Editing a nanobody against a YqgQ family protein

The target is a YqgQ family protein from Savagea, possibly one domain of it: MYIKHELNEMYDVQQLLKQFNIFVYFGDQEADCILMQSELKDLFDSGMLEREDYIRAAAIVRQRLNLIKQEK

The starting binder is a nanobody, numbered sequentially along its chain: QVQLQESGGGLVQPGGSLRLSCAASGDTSRIKDMGWYRQAPGHQRELVAVKMGSGTTYYTESVKGRFTISRDNARKMVYLQMNSLKPEDTAVYYCNALSRRSSGGYGSPELYWGQGTQVTVSS

Backbone model:
């Protein structure tokens, strides 16, 4: 299983994904957020991530992605 | 170990088209994501397009609507169809693959790069 931590910002989501050896690597902010969305969904669909943590983590990533798109 | 070999680069006029190909060989069973980067002289290497293991595609804004990435998983190939080429697309294009050491997609990531193919768009 994984260690549960508070999920309040992107750093926390990155630390959550790091427990599964998942790192962003594209070097493009938008692409990396899209990767994080995909990886979080895969973890949830496979039963590795609890629903509450998935919902919160996905919301954080979505908010960051929306901000990135506004600044473009 | 994964080896990547690009092909299909060349010289074209603005508005022209090219199709890049990339063949993966070696231990290809754990490849998750494949994509294309490019690097112009004096610039940092930048992401152009990626086809993720999930099937999701991403394109950098400057190529949307002009470039199409596709994968043939059976042949371990990734392609980049480049239409409506512009001088600013001139660069060395690199194929890239992410693989994971563990089964199930949650192992340590390893990134592999091809040697690059030159694309030159010039009047």
């Amino acid at each position: 299983m994984y260690i549960k931590h508070e999920l309040n910002e992107m750093y926390d989501v990155q630390q959550l994904l790091k427990q599964f050896n998942i790192f962003v690597y594209f070097g493009d902010q938008e692409a990396d957020c899209i990767l994080m969305q995909s990886e979080l969904k895969d973890l949830f669909d496979s039963g590795m991530l609890e629903r509450e943590d998935y919902i919160r983590a996905a919301a954080i990533v979505r908010q960051r992605l929306n901000l990135i798109k506004q600044e473009k | 170990q994964v080896q990547l070999q690009e092909s299909g680069g060349g010289l074209v006029q603005p508005g022209g088209s090219l199709r890049l190909s990339c063949a993966a060989s070696g231990d290809t069973s754990r490849i998750k994501d494949m994509g294309w980067y490019r690097q112009a002289p004096g610039h940092q290497r930048e992401l152009v397009a990626v086809k993720m293991g999930s099937g999701t595609t991403y394109y950098t804004e400057s190529v949307k609507g002009r470039f199409t990435i596709s994968r043939d998983n059976a042949r371990k190939m990734v392609y980049l169809q480049m239409n409506s080429l512009k001088p600013e697309d001139t660069a060395v294009y690199y194929c890239n693959a992410l693989s994971r050491r563990s089964s199930g997609g949650y192992g340590s990531p390893e990134l592999y790069w091809g040697q690059g193919t030159q694309v030159t768009v010039s009047s």

All structures and changes in binding described here are computed by a model, not measured.

Mutant 1 makes the edit L98Y in the binder's CDR3, where Leu98 rests against the target's Tyr25. What does an aromatic ring do here?

Prediction: The modelled interaction gets stronger, and this mutant becomes the incumbent, the best design so far and the base for further edits. Tyr98 reaches both Tyr25 and Phe26 on the target, probably because a broad ring suits this aromatic patch. The binder's Lys32 gains a hydrogen bond to Tyr25 and its Tyr37 one to the Phe26 backbone, though some contacts elsewhere are lost.

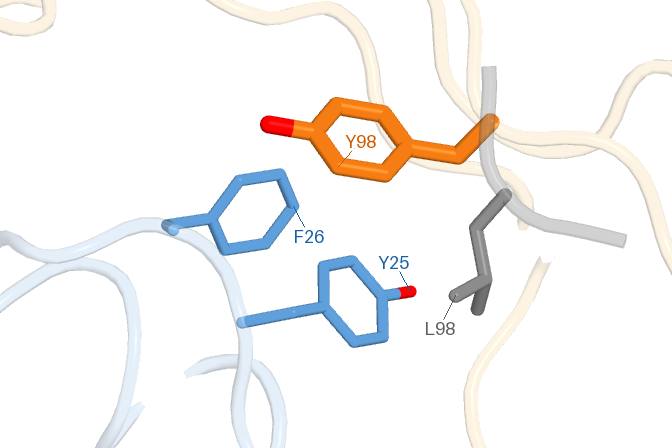
L98Y with the target's Tyr25 and Phe26, showing the old side chain in gray, the new one in orange and target residues in blue. In every panel, a dashed line is a polar contact in that particular model; only those that persist from model to model count as bonds in the text.

Mutant 2 carries G105L in CDR3, where Gly105 has no lasting contact with the target. Does adding a hydrophobic side chain matter?

Prediction: The edit is predicted to be harmless but brings no gain, so it is not kept. Leu105 finds no stable partner either.

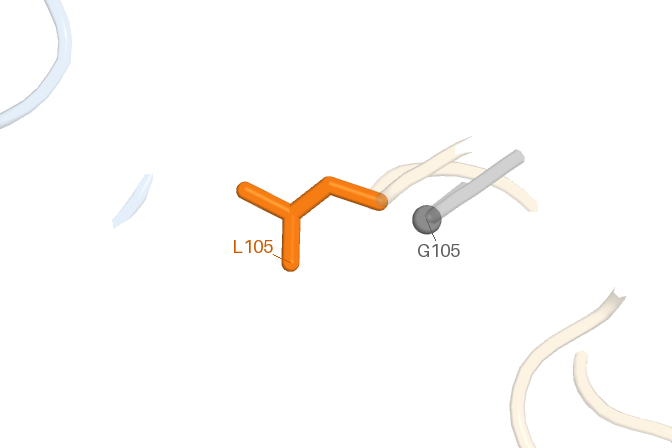
G105L, with no target residue near enough to draw.

Mutant 3 carries S108W in CDR3, where Ser108 only grazes the target's Asn21 and Phe23. How does a much larger residue fare?

Prediction: The edit is predicted to boost binding and joins L98Y in the incumbent. Trp108 lies against the target's Phe23 and Tyr25, and its indole probably covers aromatic surface that serine was too small to reach.

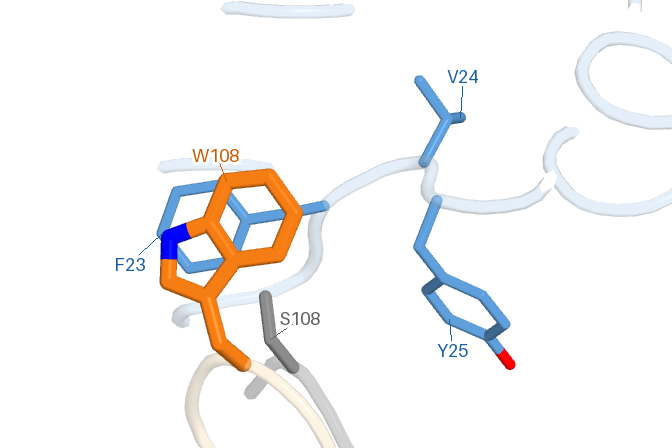
S108W with the target's Phe23, Val24 and Tyr25.

Mutant 4 combines K32R and D33A in CDR1 with M52I in CDR2. Lys32 forms a salt bridge with the target's Glu39, Lys32 and Asp33 both hydrogen-bond to its Tyr25, Asp33 also leans on Tyr25 and Phe26, and Met52 touches Phe26 and Ile34. What happens when all three change?

Prediction: The mutant ranks far lower, and the incumbent stays. In a shifted pose, Arg32 pairs with the target's Glu39 and Asp42, Ile52 moves to Leu35 and Ser38, and Ala33 holds nothing steadily. Losing the hydrogen bonds and ring contacts to Tyr25 is a plausible cause, but this mutant cannot assign blame to one edit.

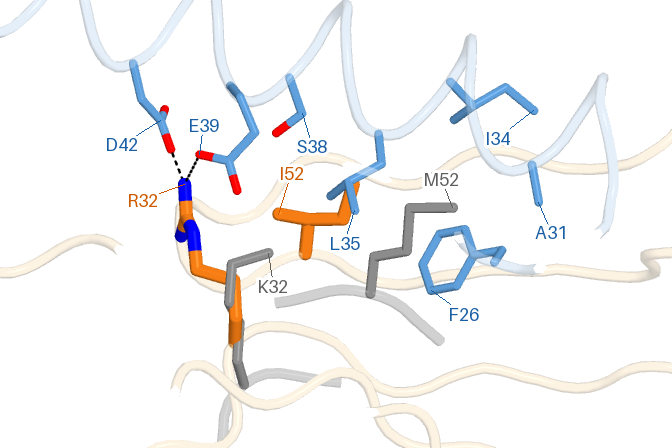
M52I and K32R with the target's Phe26, Ala31, Ile34, Leu35, Ser38, Glu39 and Asp42.

Mutant 5 carries P109V in CDR3, where the incumbent's Pro109 sits against the target's Tyr25. Can valine stand in for proline?

Prediction: The modelled interaction gets much weaker, so the edit is dropped. The pose shifts, Val109 only brushes the target's Glu39, and the binder's Lys32 and Asp33 lose their hydrogen bonds to Tyr25. Proline restricts the backbone, and in this setting it may help hold the loop in place.

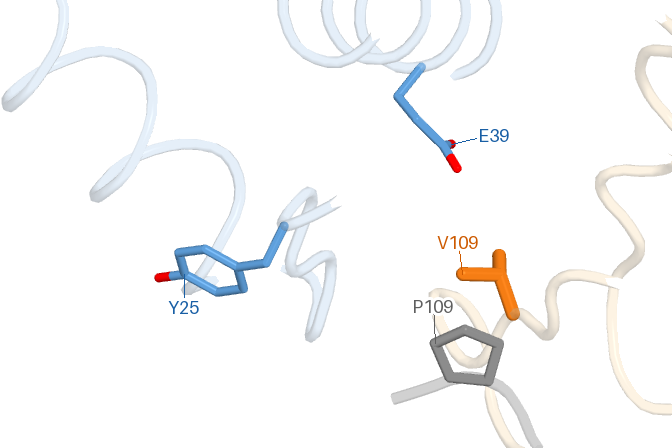
P109V with the target's Tyr25 and Glu39.

Mutant 6 carries L111Y in CDR3. Leu111 touched the target's Tyr25 in the starting design but makes no persistent contact in the incumbent. What does a ring do at this position?

Prediction: The mutant ranks lower and is set aside. Tyr111 reaches the target's Tyr25, but the pose shifts and the binder's Trp108 loses that same residue. The two rings may compete for one surface.

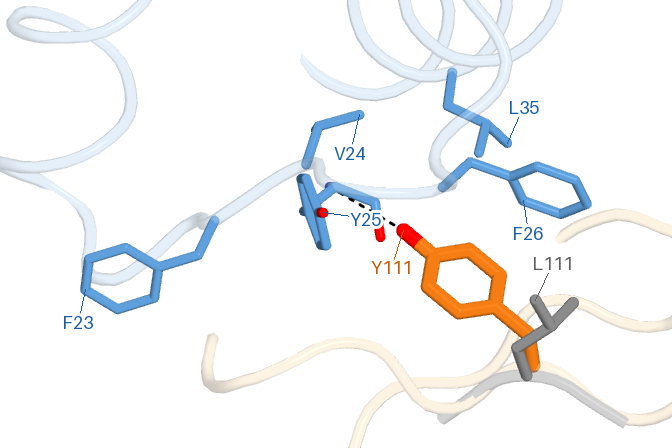
L111Y, with the old binder overlaid on the new pose, beside the target's Phe23, Val24, Tyr25, Phe26 and Leu35.

Mutant 7 carries K32R alone, replacing the lysine that links to the target's Tyr25 and Glu39. Are the two positively charged residues interchangeable?

Prediction: The edit is predicted to diminish binding sharply and is not kept. Arg32 preserves the salt bridge with Glu39 but lacks the hydrogen bond to Tyr25. Lysine's compact amino group probably fits between both partners better than arginine's broad, flat tip.

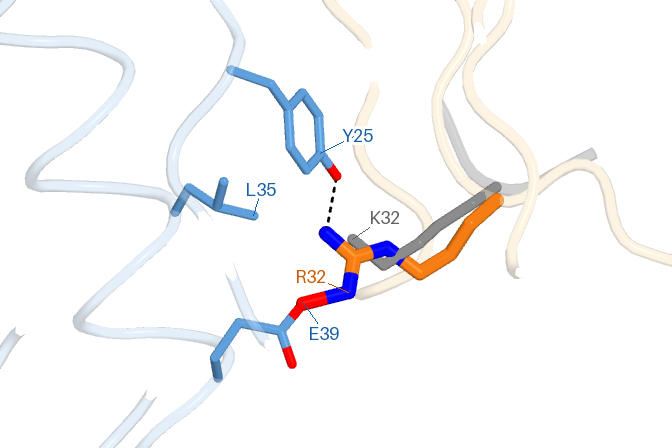
K32R with the target's Tyr25, Leu35 and Glu39.

Mutant 8 combines D33A in CDR1 with G107S and L111Y in CDR3. Asp33 engages the target's Tyr25 and Phe26, Gly107 makes a backbone-to-backbone hydrogen bond with its Asn21, and Leu111 has no regular partner. How does this set fare?

Prediction: It ranks far below the incumbent and is discarded. In a shifted pose, Tyr111 hydrogen-bonds to the backbone of the target's Phe23 and Tyr25 and touches Phe26, while Ser107 still bonds to Asn21. However, Ala33 only skims Phe26, and the binder's Lys32 and Tyr98 let go of Tyr25. The new bonds apparently cannot make up for these losses, though no single edit can be blamed.

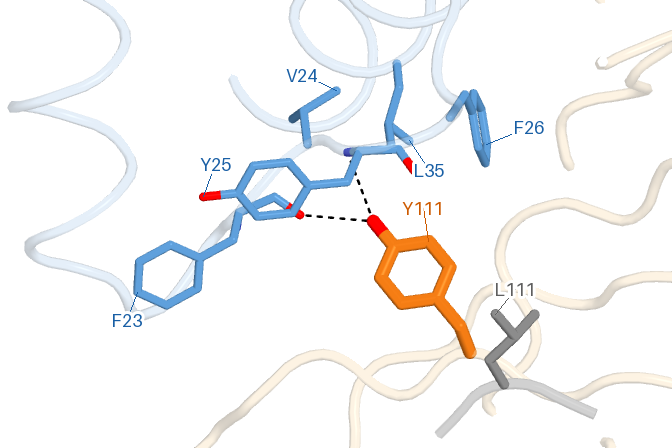
L111Y with the target's Phe23, Val24, Tyr25, Phe26 and Leu35.

Mutant 9 carries G107Y, at the CDR3 glycine whose backbone bonds to the target's Asn21. What follows from giving it a ring?

Prediction: The edit is predicted to be very harmful, and the incumbent stands. The backbone hydrogen bond survives, yet the binder adopts a different pose. That bond therefore does not explain the result, and the loop may need a shape that glycine reaches most easily.

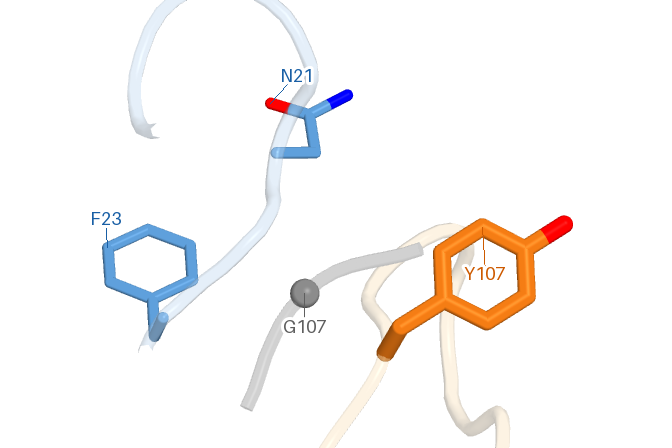
G107Y with the target's Asn21 and Phe23.

Mutant 10 carries G107S alone, at the same glycine beside the target's Asn21. How does a small side chain compare?

Prediction: This mutant also ranks far lower and is dropped. The pose changes, leaving Ser107 in only glancing contact with the target's Phe20 and Asn21. Since even serine is costly, backbone freedom seems a likelier explanation than bulk alone.

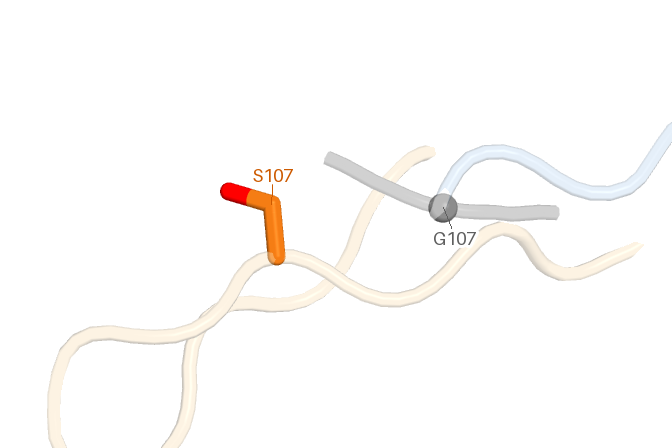
G107S, with the old binder overlaid on the new pose and no target residue near enough to draw.

Mutant 11 carries P109F, replacing the CDR3 proline that meets the target's Tyr25. Does phenylalanine suit this spot?

Prediction: The modelled interaction weakens greatly, and Pro109 stays. Phe109 settles against the target's Val24 as the pose shifts. As with P109V, the binder's Lys32 and Asp33 lose Tyr25, and Lys32 trades Glu39 for Asp42. A change here appears able to move CDR1 off its partners.

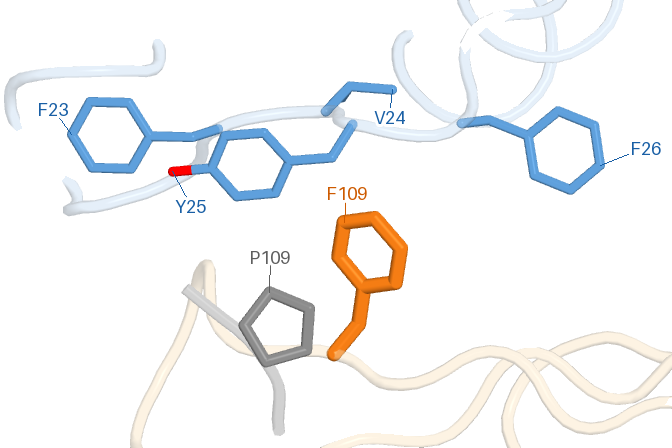
P109F with the target's Phe23, Val24, Tyr25 and Phe26.

Mutant 12 carries D33A alone. Asp33 hydrogen-bonds to the target's Tyr25 and lies against that ring and Phe26. What does trimming it to a methyl group do?

Prediction: The edit is predicted to diminish binding severely and is rejected. The model cannot place the binder reliably, so new contacts are uncertain. Alanine has no side-chain group to bond with the tyrosine hydroxyl, which is a likely reason.

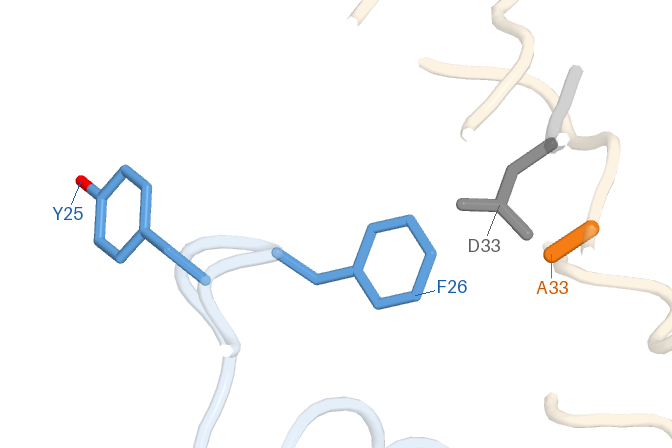
D33A with the target's Tyr25 and Phe26.

Mutant 13 carries D33V, at the same aspartate next to the target's Tyr25 and Phe26. Can a larger nonpolar side chain serve these rings?

Prediction: The mutant ranks much lower and is not kept, and again no trustworthy pose emerges. Valine is near aspartate in size, so the two substitutions together suggest that the polar group matters more than filling the space.

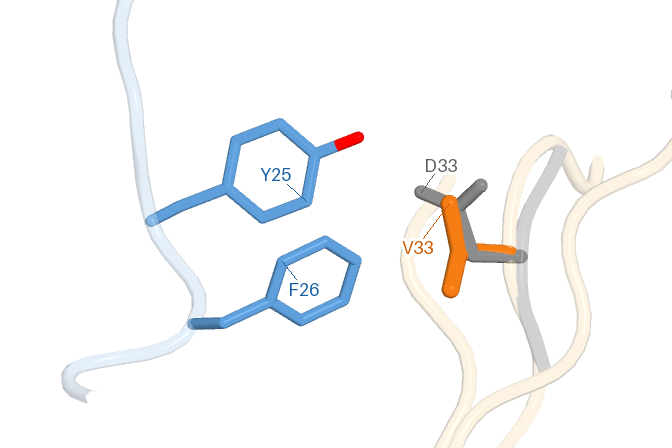
D33V, overlaid on the earlier design's pose, with the target's Tyr25 and Phe26.

Mutant 14 carries G107W, returning to the glycine bonded to the backbone of the target's Asn21. What does the largest side chain do?

Prediction: The modelled interaction is far weaker, and the incumbent is unchanged. In a different pose, Trp107 makes only faint contact with the target's Asn21 and Ile22. Serine, tyrosine and tryptophan each alter the pose on their own, consistent with a loop that relies on glycine.

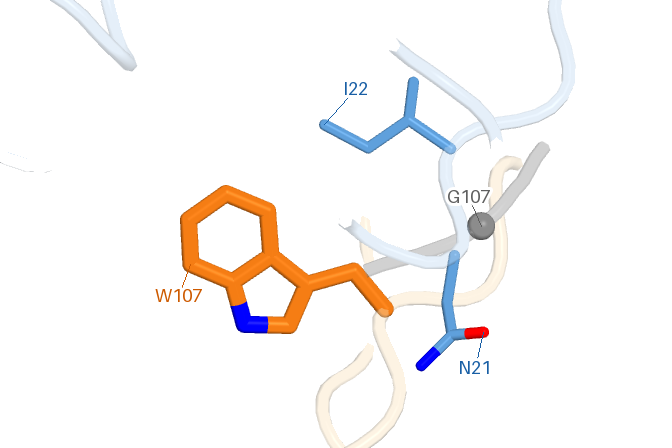
G107W, with the old binder overlaid on the new pose, beside the target's Asn21 and Ile22.

Mutant 15 combines M52I in CDR2 with G105L and P109V in CDR3. Met52 touches the target's Phe26 and Ile34, Gly105 has no fixed partner, and Pro109 meets Tyr25. What do these edits do together?

Prediction: The combination is predicted to be helpful, and all three edits enter the incumbent. Ile52 nestles among the target's Phe26, Ala31, Ile34 and Leu35, Leu105 reaches Asn21, and Val109 keeps hold of Tyr25. The binder's Arg100 gains a salt bridge with Glu39, and its Tyr106 gains Leu43 and Met48. These gains apparently outweigh the loss of the hydrogen bonds from its Tyr37 and Gly107 and of Trp108's contact with Tyr25.

Alone, G105L was neutral and P109V was predicted to be very harmful, while M52I was never tried alone. The credit belongs to the set, and the need for proline at 109 evidently depends on the other residues.

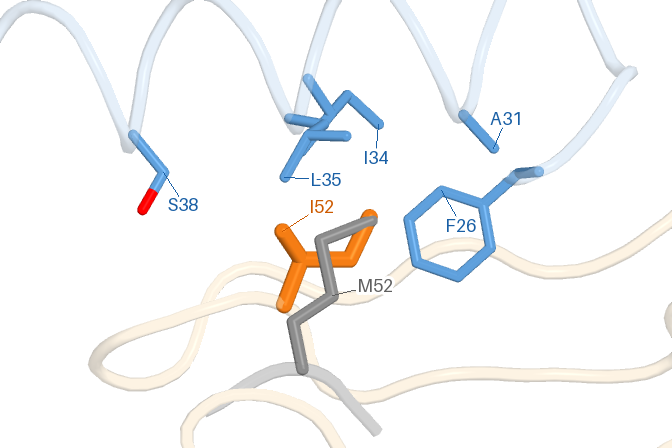
M52I with the target's Phe26, Ala31, Ile34, Leu35 and Ser38.

Mutant 16 carries Y58T in CDR2. Tyr58 hydrogen-bonds to the target's Asp28 and lies along Asp28, Glu30, Ala31 and Ile34. Can a smaller hydroxyl-bearing residue do the same job?

Prediction: The mutant ranks far lower and is dropped, with no dependable pose from which to read contacts. Threonine is probably too short to reach Asp28 and cover the neighbouring helix as the ring does.

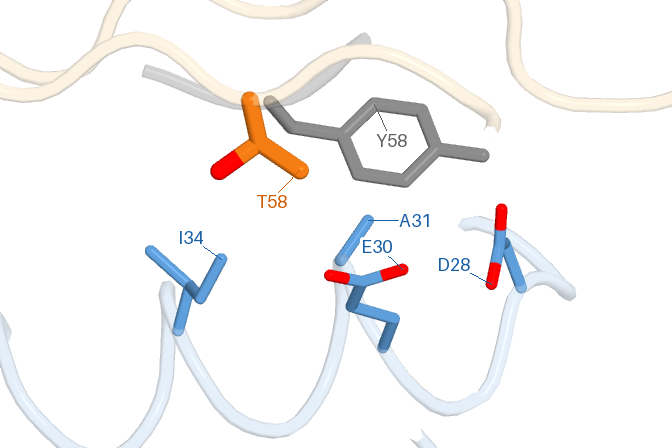
Y58T with the target's Asp28, Glu30, Ala31 and Ile34.

The best design overall is mutant 15, which carries M52I, L98Y, G105L, S108W and P109V. It ranks far higher than the start, and its interface is predicted with confidence.

Its sequence is: QVQLQESGGGLVQPGGSLRLSCAASGDTSRIKDMGWYRQAPGHQRELVAVKIGSGTTYYTESVKGRFTISRDNARKMVYLQMNSLKPEDTAVYYCNAYSRRSSGLYGWVELYWGQGTQVTVSS

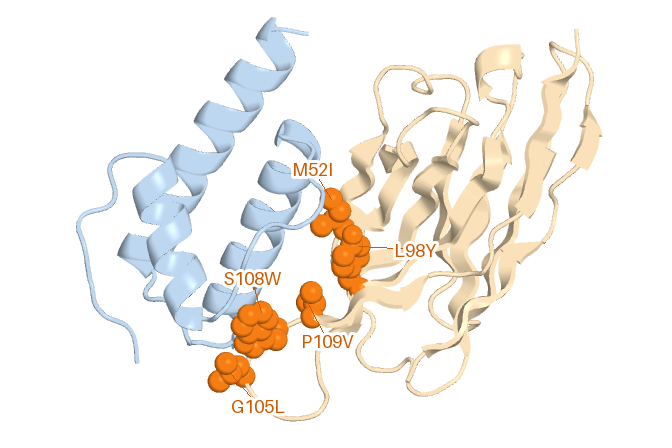
The final complex, with the target in pale blue, the binder in pale orange and the side chains that differ from the start as orange spheres.

The predictions favor a binder that surrounds the target's Phe23, Tyr25 and Phe26 with aromatic and hydrophobic side chains: Tyr98 and Trp108, supported by Leu47, Val50 and residue 109. They also favor precise polar partners, with Lys32 linking the target's Tyr25 and Glu39, and Asp33 bonding to Tyr25. Along the target's helix, they favor a hydrophobic residue at binder position 52 facing Ile34 and Leu35, and a tyrosine at 58 that spans the surface and bonds to Asp28. Salt bridges from the binder's Arg100 to Glu39 and Lys64 to Glu30 also appear, though neither was tested directly.

The predictions argue against arginine at binder position 32, alanine or valine at 33, threonine at 58, tyrosine at 111 and replacing Gly107. They disfavor changing Pro109 by itself, and support valine there only in the company of Ile52 and Leu105.